The target is the bacterial protein XisI.

Target sequence: MDKLNQYQTIIQDLLLEHAKTKPAYGDIEVDVSFDAERHHYQIWHTGWLQKRWVHHCPMHFTIRNNKIWLLANSTEYDLAQELVEQGVPKQDIVLGFHPSYMRELSDYAVG

Starting binder sequence: PTFEETMEELGILFELALEDPEMLKYSKQLIAKLLFRLNPEEIEVVAKEFGDEVIEEPDYIVIIIFSPSGKELVIIITKKHVEVFVQPRQ

The two are predicted to dock like this:
């Protein structure tokens, strides 16, 4: 299994584990969306919190040039560190939601 | 960092999240991490200081902060989780 397949498995398992936690608030559905052809892996929260419509993507990964890009994290979880704990080297992780100049200040890859 | 330093940082991040689309992607996670470290009494202080609308339920609290531009920052806090996003004002 090459690096791309290894990283895809790590991401899918991580997101499936996070998706097991039902939101304690409102009437919210939790859906995973995996596109293995284009390498986009997402969790979506959709539903009603009282009178408020909730529809957003709290977690989003993509794989680009054999590196994992974290594109969205709306939560307190340190998703990049969770990848490290699963054996992904920091130099294969990009904090994609950071602008480029901030990526140069971290131990993670710039791109 | 002290609670007062955290309050100052939260105020900056709330404004960035509401008014700067490029910084929203980054500030959501920081807001969530800062709030996750607070105890319930400190969360009540944040809600009172910053919340334009506050929903309190036994298992969660929602802090909603309105922007002049017609957006709202939605912050949902449970015992085990914080979630932060911006959407059009409902």
């Amino acid at each position: 299994m090459d690096k791309l397949n290894q990283y895809q498995t790590i991401i899918q398992d991580l997101l499936l584990e996070h998706a097991k936690t039902k939101p304690a608030y409102g009437d919210i559905e939790v859906d995973v969306s995996f596109d293995a052809e284009r390498h986009h892996y997402q969790i979506w929260h959709t539903g009603w919190l009282q009178k408020r419509w909730v529809h957003h993507c709290p977690m989003h990964f993509t794989i680009r040039n054999n590196k994992i890009w974290l594109l969205a994290n709306s939560t307190e979880y340190d998703l990049a560190q969770e990848l490290v704990e699963q054996g992904v080297p920091k130099q294969d992780i990009v904090l994609g939601f950071h602008p480029s100049y901030m990526r140069e200040l971290s131990d993670y890859a710039v791109g | 960092p002290t609670f007062e330093e955290t309050m100052e940082e939260l105020g900056i991040l709330f404004e960035l999240a509401l008014e700067d689309p490029e910084m929203l992607k980054y500030s959501k996670q920081l807001i969530a991490k800062l709030l996750f470290r607070l105890n319930p009494e400190e969360i009540e202080v944040v809600a009172k200081e910053f919340g334009d609308e506050v929903i309190e339920e036994p298992d969660y609290i929602v802090i909603i902060i309105f922007s002049p531009s017609g957006k709202e920052l939605v912050i949902i806090i449970t015992k085990k989780h914080v979630e932060v996003f911006v959407q059009p004002r409902q």

All structures and effects on binding described here come from computation, not from experiment.

## Variant 1: Q87Y

Q87Y scores far below the starting design. The binder's Gln87, on strand 4, only grazes target Arg52, Trp53 and Val54. Tyrosine rests against Val54 and His55 and hydrogen-bonds to the His55 backbone. These added contacts do not account for the loss, and the starting design remains the running best.

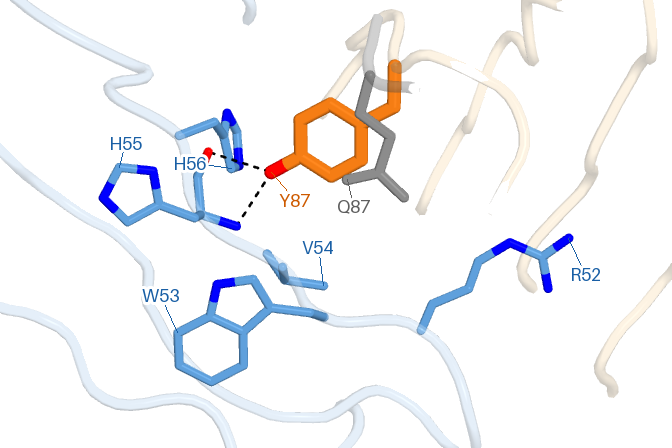
Q87Y beside target Arg52 through His56, with the old side chain in gray, the new one in orange and target residues in blue. Here and below, any dashes link polar atoms that lie close in one sampled model; the text counts only contacts that most of the models share.

## Variant 2: F85L+R89Q

F85L+R89Q is predicted to strengthen binding. On binder strand 4, Phe85 lies against target Val54 and His56, whereas the smaller leucine keeps only His56. Loop position 89 makes no lasting contact as either arginine or glutamine. Elsewhere, binder Gln29 reaches target Phe97, and binder Gln90 moves from target Arg52 onto Trp53. A compact hydrophobic side chain may fit better at 85, but neither swap is tested alone. Both enter the running best.

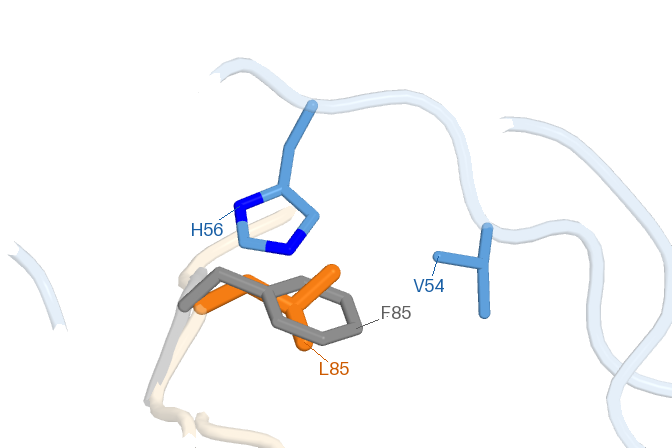
F85L with target Val54 and His56.

## Variant 3: A32P+E53L

With A32P+E53L, computed binding drops sharply. Ala32, in binder helix 2, nestles against target Thr75 and Glu76; proline meets Ser74 instead. On strand 1, replacing Glu53 with leucine removes a salt bridge to target Arg52. The binder shifts, losing contacts with target Phe97, His98 and Pro99. Proline lacks the amide hydrogen that a helix needs and leucine cannot pair with a charge, so either could be responsible. Neither is kept.

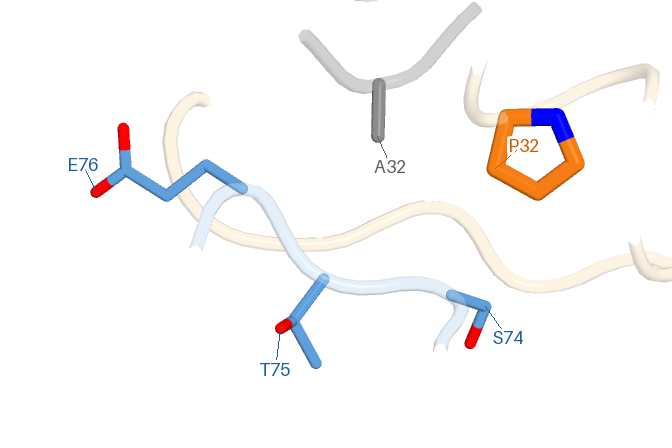
A32P with target Ser74, Thr75 and Glu76.

## Variant 4: K28E

K28E underperforms the running best in silico. Lys28, in binder helix 2, only brushes target Ser74, while glutamate lies against both Ser74 and His56 and hydrogen-bonds to each. The binder also moves, and its Glu22, Lys25 and Tyr26 lose their respective contacts with target Pro99, Phe97 and His98. The local gain seems not to repay the loss of that largely ring-lined patch. Lysine stays.

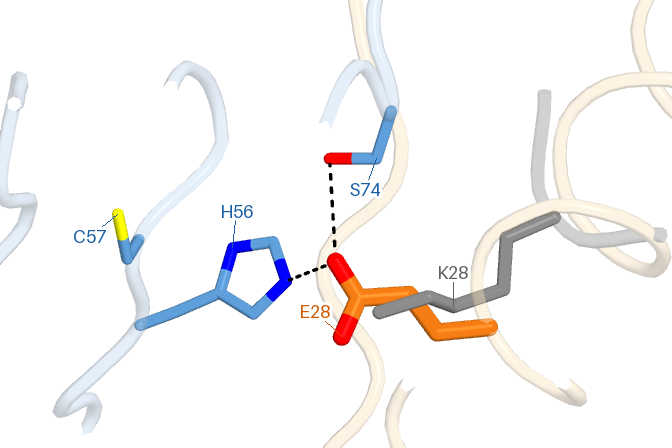
K28E with target His56, Cys57 and Ser74.

## Variant 5: V84D

The predicted effect of V84D is strongly negative. Val84, on binder strand 4, forms a backbone-to-backbone hydrogen bond with target Ser74, but with aspartate the complex has no reliable modelled arrangement. Although the bond uses only the main chain, the side chain may matter indirectly: valine is hydrophobic and favors strands, and a polar replacement could unsettle this segment. The swap is discarded.

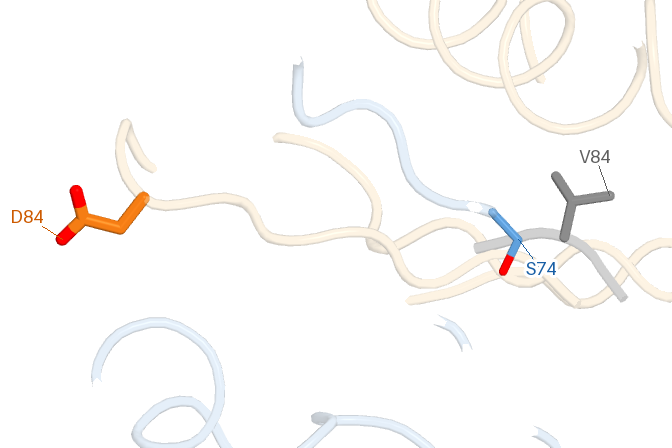
V84D near target Ser74, with the variant laid onto the earlier design's pose.

## Variant 6: K28D+L85Q

K28D+L85Q falls far below the running best in silico. Aspartate at binder position 28 exchanges a glancing contact with target Ser74 for one with His56. Gln85 leaves His56, where leucine sat, to lie against target Val54 and His55 and hydrogen-bond to the backbone of Trp53 and His55. The binder slides and loses the same contacts with Phe97, His98 and Pro99 as in K28E. That resemblance suggests an acid at 28 contributes, though Gln85 may add to the cost. Both swaps are dropped.

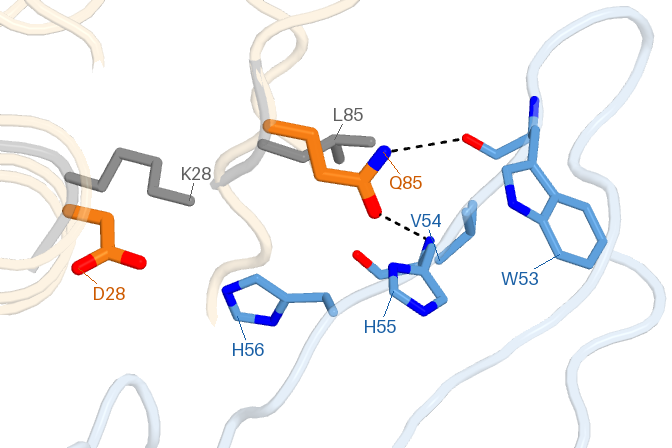
L85Q and K28D with target Trp53 through His56, with the old binder laid onto the new pose.

## Variant 7: Q29N

Q29N raises computed binding. In binder helix 2, Gln29 leans on target Asn73 and Phe97. Asparagine, one methylene shorter, keeps the Phe97 contact and hydrogen-bonds to the backbone of both Asn73 and Thr75. Binder Tyr26 also gains a main-chain hydrogen bond with Phe97. The shorter amide appears to have the right reach for this target loop, and Asn29 joins the running best.

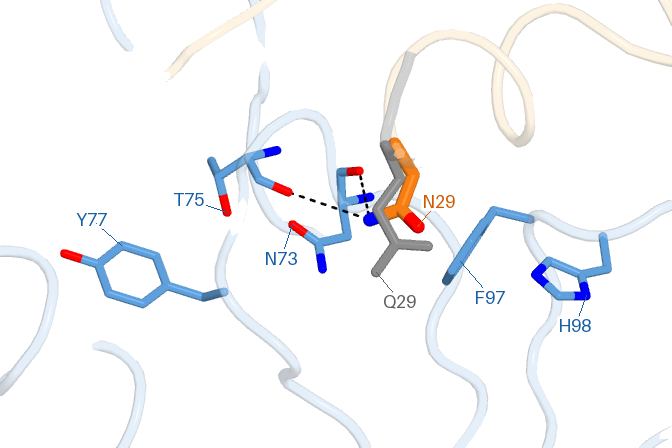
Q29N with target Asn73, Thr75, Tyr77, Phe97 and His98.

## Variant 8: L24K

L24K outperforms the running best in silico. Position 24, in binder helix 2, has no persistent contact with the target as leucine or as lysine. Elsewhere, binder Lys28 trades a hydrogen bond to target Ser74 for packing, and the backbone of binder Val84 gains another bond to that serine. The benefit is presumably indirect, and these small changes leave its cause unclear. Lys24 is carried forward.

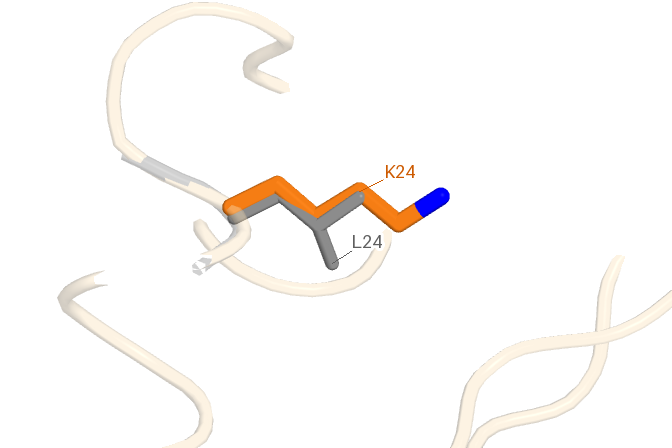
L24K, with no target residue close enough to be drawn.

## Variant 9: K28Y+Q90D

K28Y+Q90D is predicted to weaken binding. Tyrosine at binder position 28 rests on target Ser74 just as lysine does. At the binder's C-terminus, Gln90 lies against target Trp53 and hydrogen-bonds to its backbone, whereas the shorter, charged aspartate holds no contact. The bonds from binder Gln87 to Trp53 and from binder Tyr26 to target Phe97 also disappear. A loosened tail is a plausible cause, but Tyr28 cannot be cleared. The running best is unchanged.

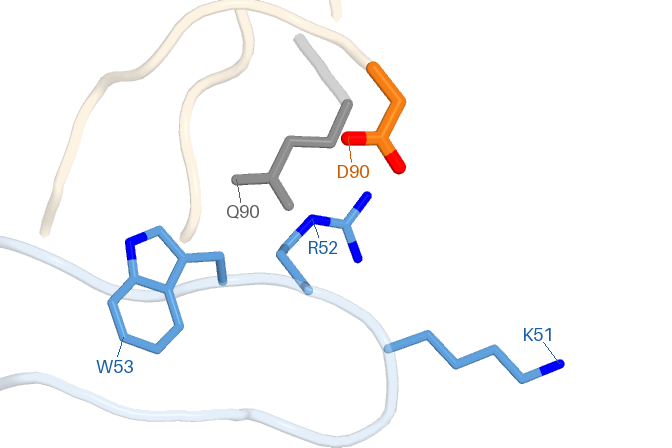
Q90D with target Lys51, Arg52 and Trp53.

## Variant 10: E22L

E22L leaves computed binding about level. Binder Glu22, in the loop before helix 2, sits against target Pro99, and leucine does likewise, although binder Lys28 loses its packing on target Ser74. A proline ring offers a nonpolar surface that either side chain's carbons can cover, so the charge seems dispensable. Glu22 is retained.

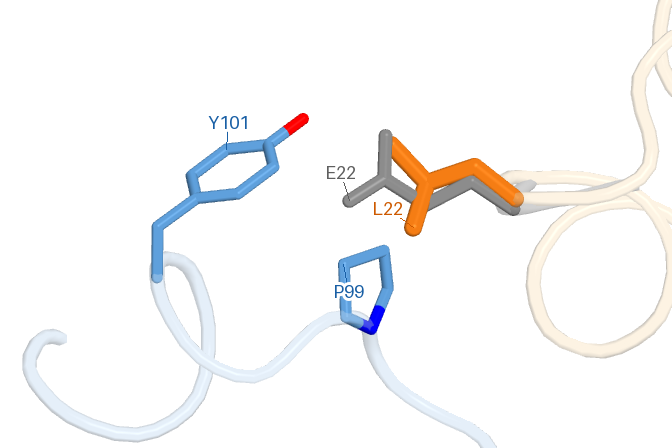
E22L with target Pro99 and Tyr101.

## Variant 11: E22V+E83Y

E22V+E83Y underperforms by a wide margin in silico. Valine at binder position 22 fails to hold target Pro99. On strand 4, Glu83 hydrogen-bonds to target Tyr25, His45 and His56; tyrosine keeps only the His45 bond and presses against His45, Val54 and His56. The binder shifts, giving up further contacts with Pro99 and Phe97. A carboxylate can accept hydrogen bonds from several directions, which one phenolic hydroxyl cannot match. That may be the main loss, though Val22 could share the blame. Neither swap is adopted.

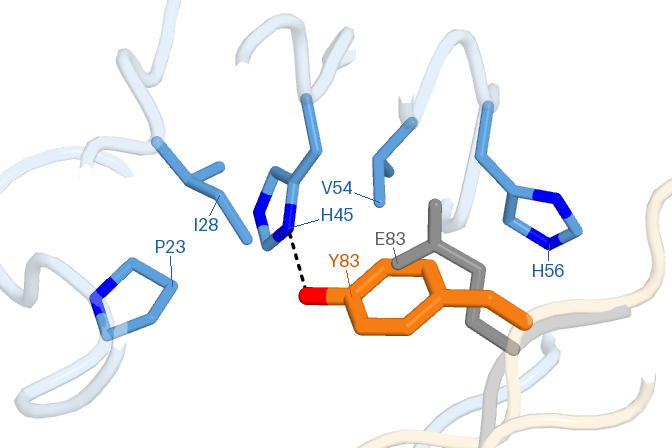
E83Y with target His45, Val54, His56 and nearby residues, with the old binder laid onto the new pose.

## Variant 12: I76M+L85S

I76M+L85S scores below the running best. Ile76, on binder strand 3, spans target Tyr25 and Leu49, but methionine touches only Tyr25. Ser85 still meets target His56, with less nonpolar surface than leucine offers, and binder Tyr26 loses its backbone bond to target Phe97. Thinner hydrophobic packing at either swapped site could explain the decline. Ile76 and Leu85 stay.

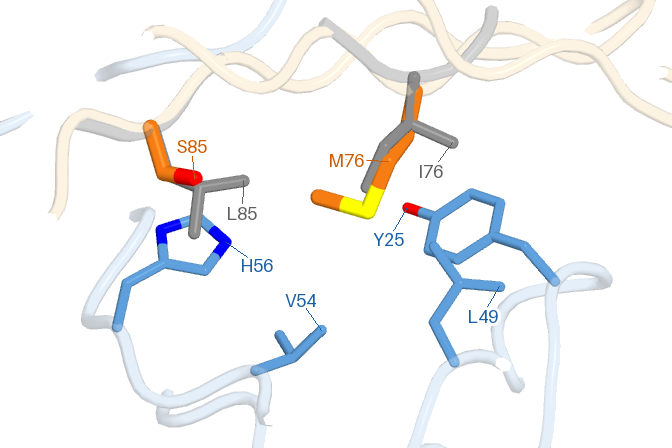
I76M and L85S with target Tyr25, Leu49, Val54 and His56.

## Variant 13: V84Q

V84Q is predicted to weaken binding greatly. The backbone of binder Val84 hydrogen-bonds to target Ser74, and with glutamine, as with aspartate, no dependable placement of the binder emerges. Since glutamine is neutral, negative charge alone cannot explain both results. More likely, the position needs a hydrophobic, strand-favoring residue, and valine remains.

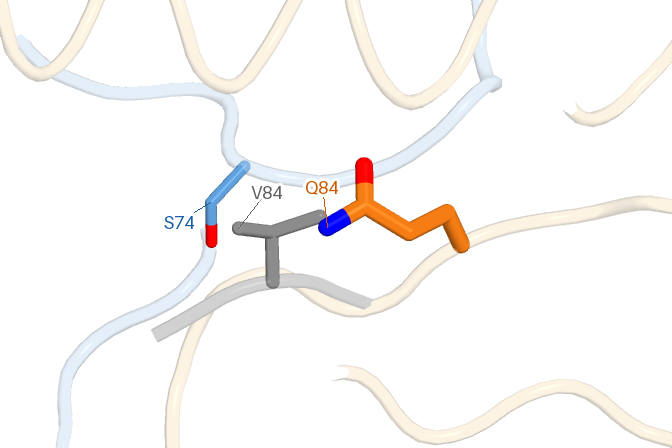
V84Q near target Ser74, with the variant laid onto the earlier design's pose.

## Variant 14: V82I

V82I scores about the same as the running best. On binder strand 4, both valine and isoleucine hydrogen-bond through their backbone to target Glu76. Both are hydrophobic and branched at the beta carbon, so the strand probably keeps its shape, and the extra carbon finds no new target contact. The swap is not taken up.

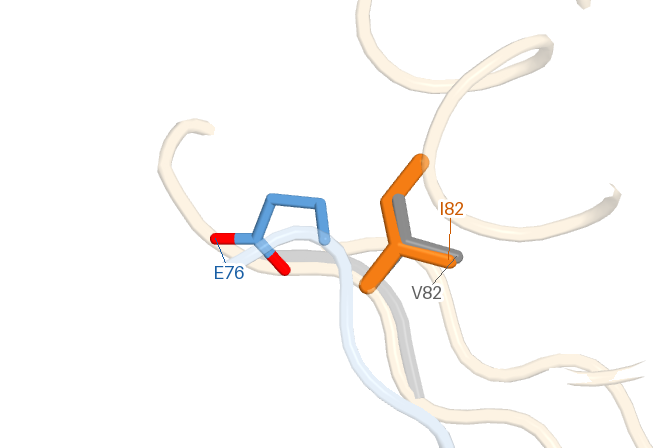
V82I with target Glu76.

## Variant 15: E57R+I76A

Computed binding goes down steeply with E57R+I76A. In the running best, Glu57 on binder strand 1 hydrogen-bonds to target Gln50, and binder Ile76 covers target Tyr25 and Leu49. The variant has no trustworthy modelled complex, so its contacts cannot be read. Arginine reverses a charge near target Lys51 and Arg52, and alanine removes most of a hydrophobic side chain; either might be enough. Both are set aside.

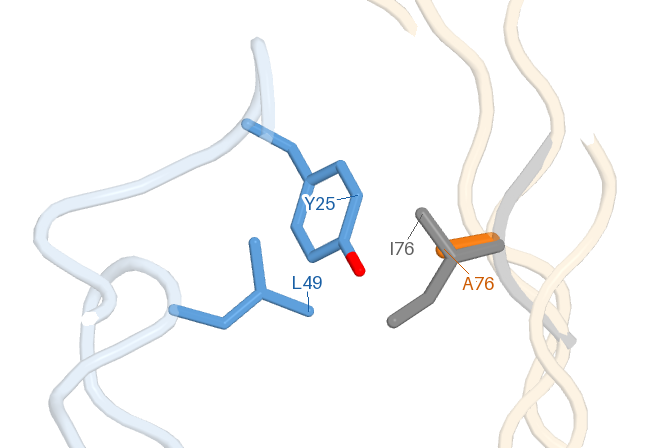
I76A near target Tyr25 and Leu49, with the variant laid onto the earlier design's pose.

## Variant 16: A32Y

A32Y has a large negative predicted effect. Tyrosine in binder helix 2 touches target Thr75 and Glu76, as alanine does. However, binder Asn29 loses its bond to the Thr75 backbone, and binder Glu22 and Lys28 part from target Pro99 and Ser74. The bulky ring probably props the helix away from the target. Together with the proline variant, this points to a small, helix-friendly residue here, and Ala32 stays.

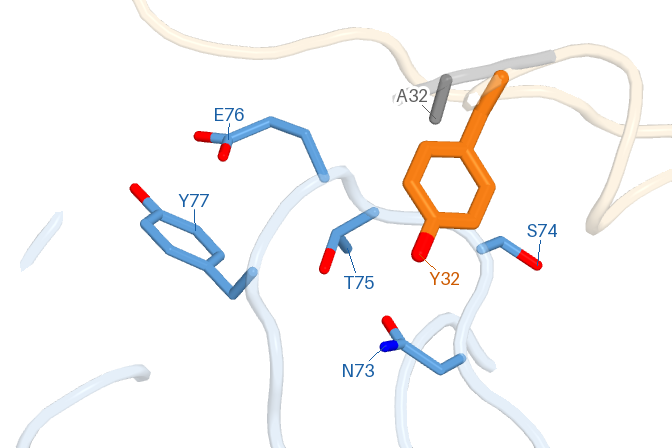
A32Y with target Asn73 through Tyr77.

## Variant 17: F36Y

F36Y makes no appreciable difference to computed binding. Phe36, further along binder helix 2, lays its ring against target Glu76, and tyrosine does the same. The added hydroxyl gains no hydrogen bond to the target, suggesting that the ring supplies the useful contact. Phenylalanine is kept.

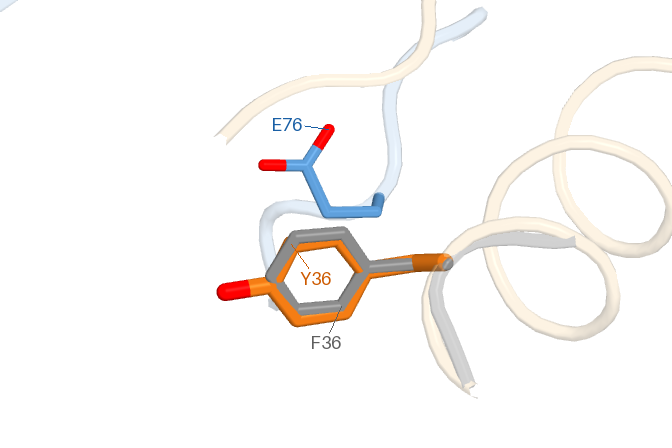
F36Y with target Glu76.

## The resulting design

The best design overall is variant 8, which carries L24K+Q29N+F85L+R89Q. It far outperforms the starting design in silico, and its interface is predicted with confidence.

Final binder sequence: PTFEETMEELGILFELALEDPEMKKYSKNLIAKLLFRLNPEEIEVVAKEFGDEVIEEPDYIVIIIFSPSGKELVIIITKKHVEVLVQPQQ

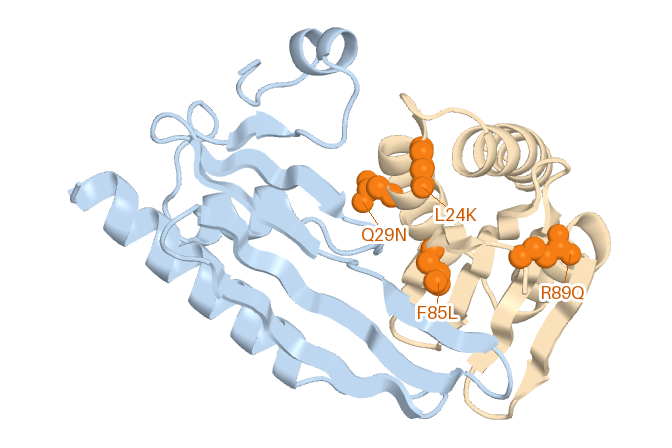
The whole final complex, with the target in pale blue, the binder in pale orange and side chains that differ from the start as orange spheres.

## What XisI asks of a binder

The predictions favor a binder that holds the target loop from Asn73 to Glu76 with both helix 2 and strand 4. The helix benefits from a short amide at 29 to bond with that loop's backbone, a small residue at 32 and either phenylalanine or tyrosine at 36. Binder residues 22 to 26 should stay against target Phe97, His98 and Pro99, with lysine preferred to leucine at the noncontacting position 24.

On strand 4, the modelled backbone bonds go with branched hydrophobic residues: valine or isoleucine at 82 and valine at 84. Evidence from paired swaps, which is less certain, favors binder Glu83 for target Tyr25, His45 and His56, Leu85 for His56, Ile76 for Tyr25 and Leu49, and Gln90 for Trp53. It also supports keeping binder Glu53 opposite target Arg52 and binder Glu57 opposite Gln50.

The predictions argue against polar residues at 84, tyrosine at 32 or 87, an acid at 28 and probably proline within helix 2. New local contacts do not ensure better computed binding, particularly when they come with a shift away from the target's Phe97 patch.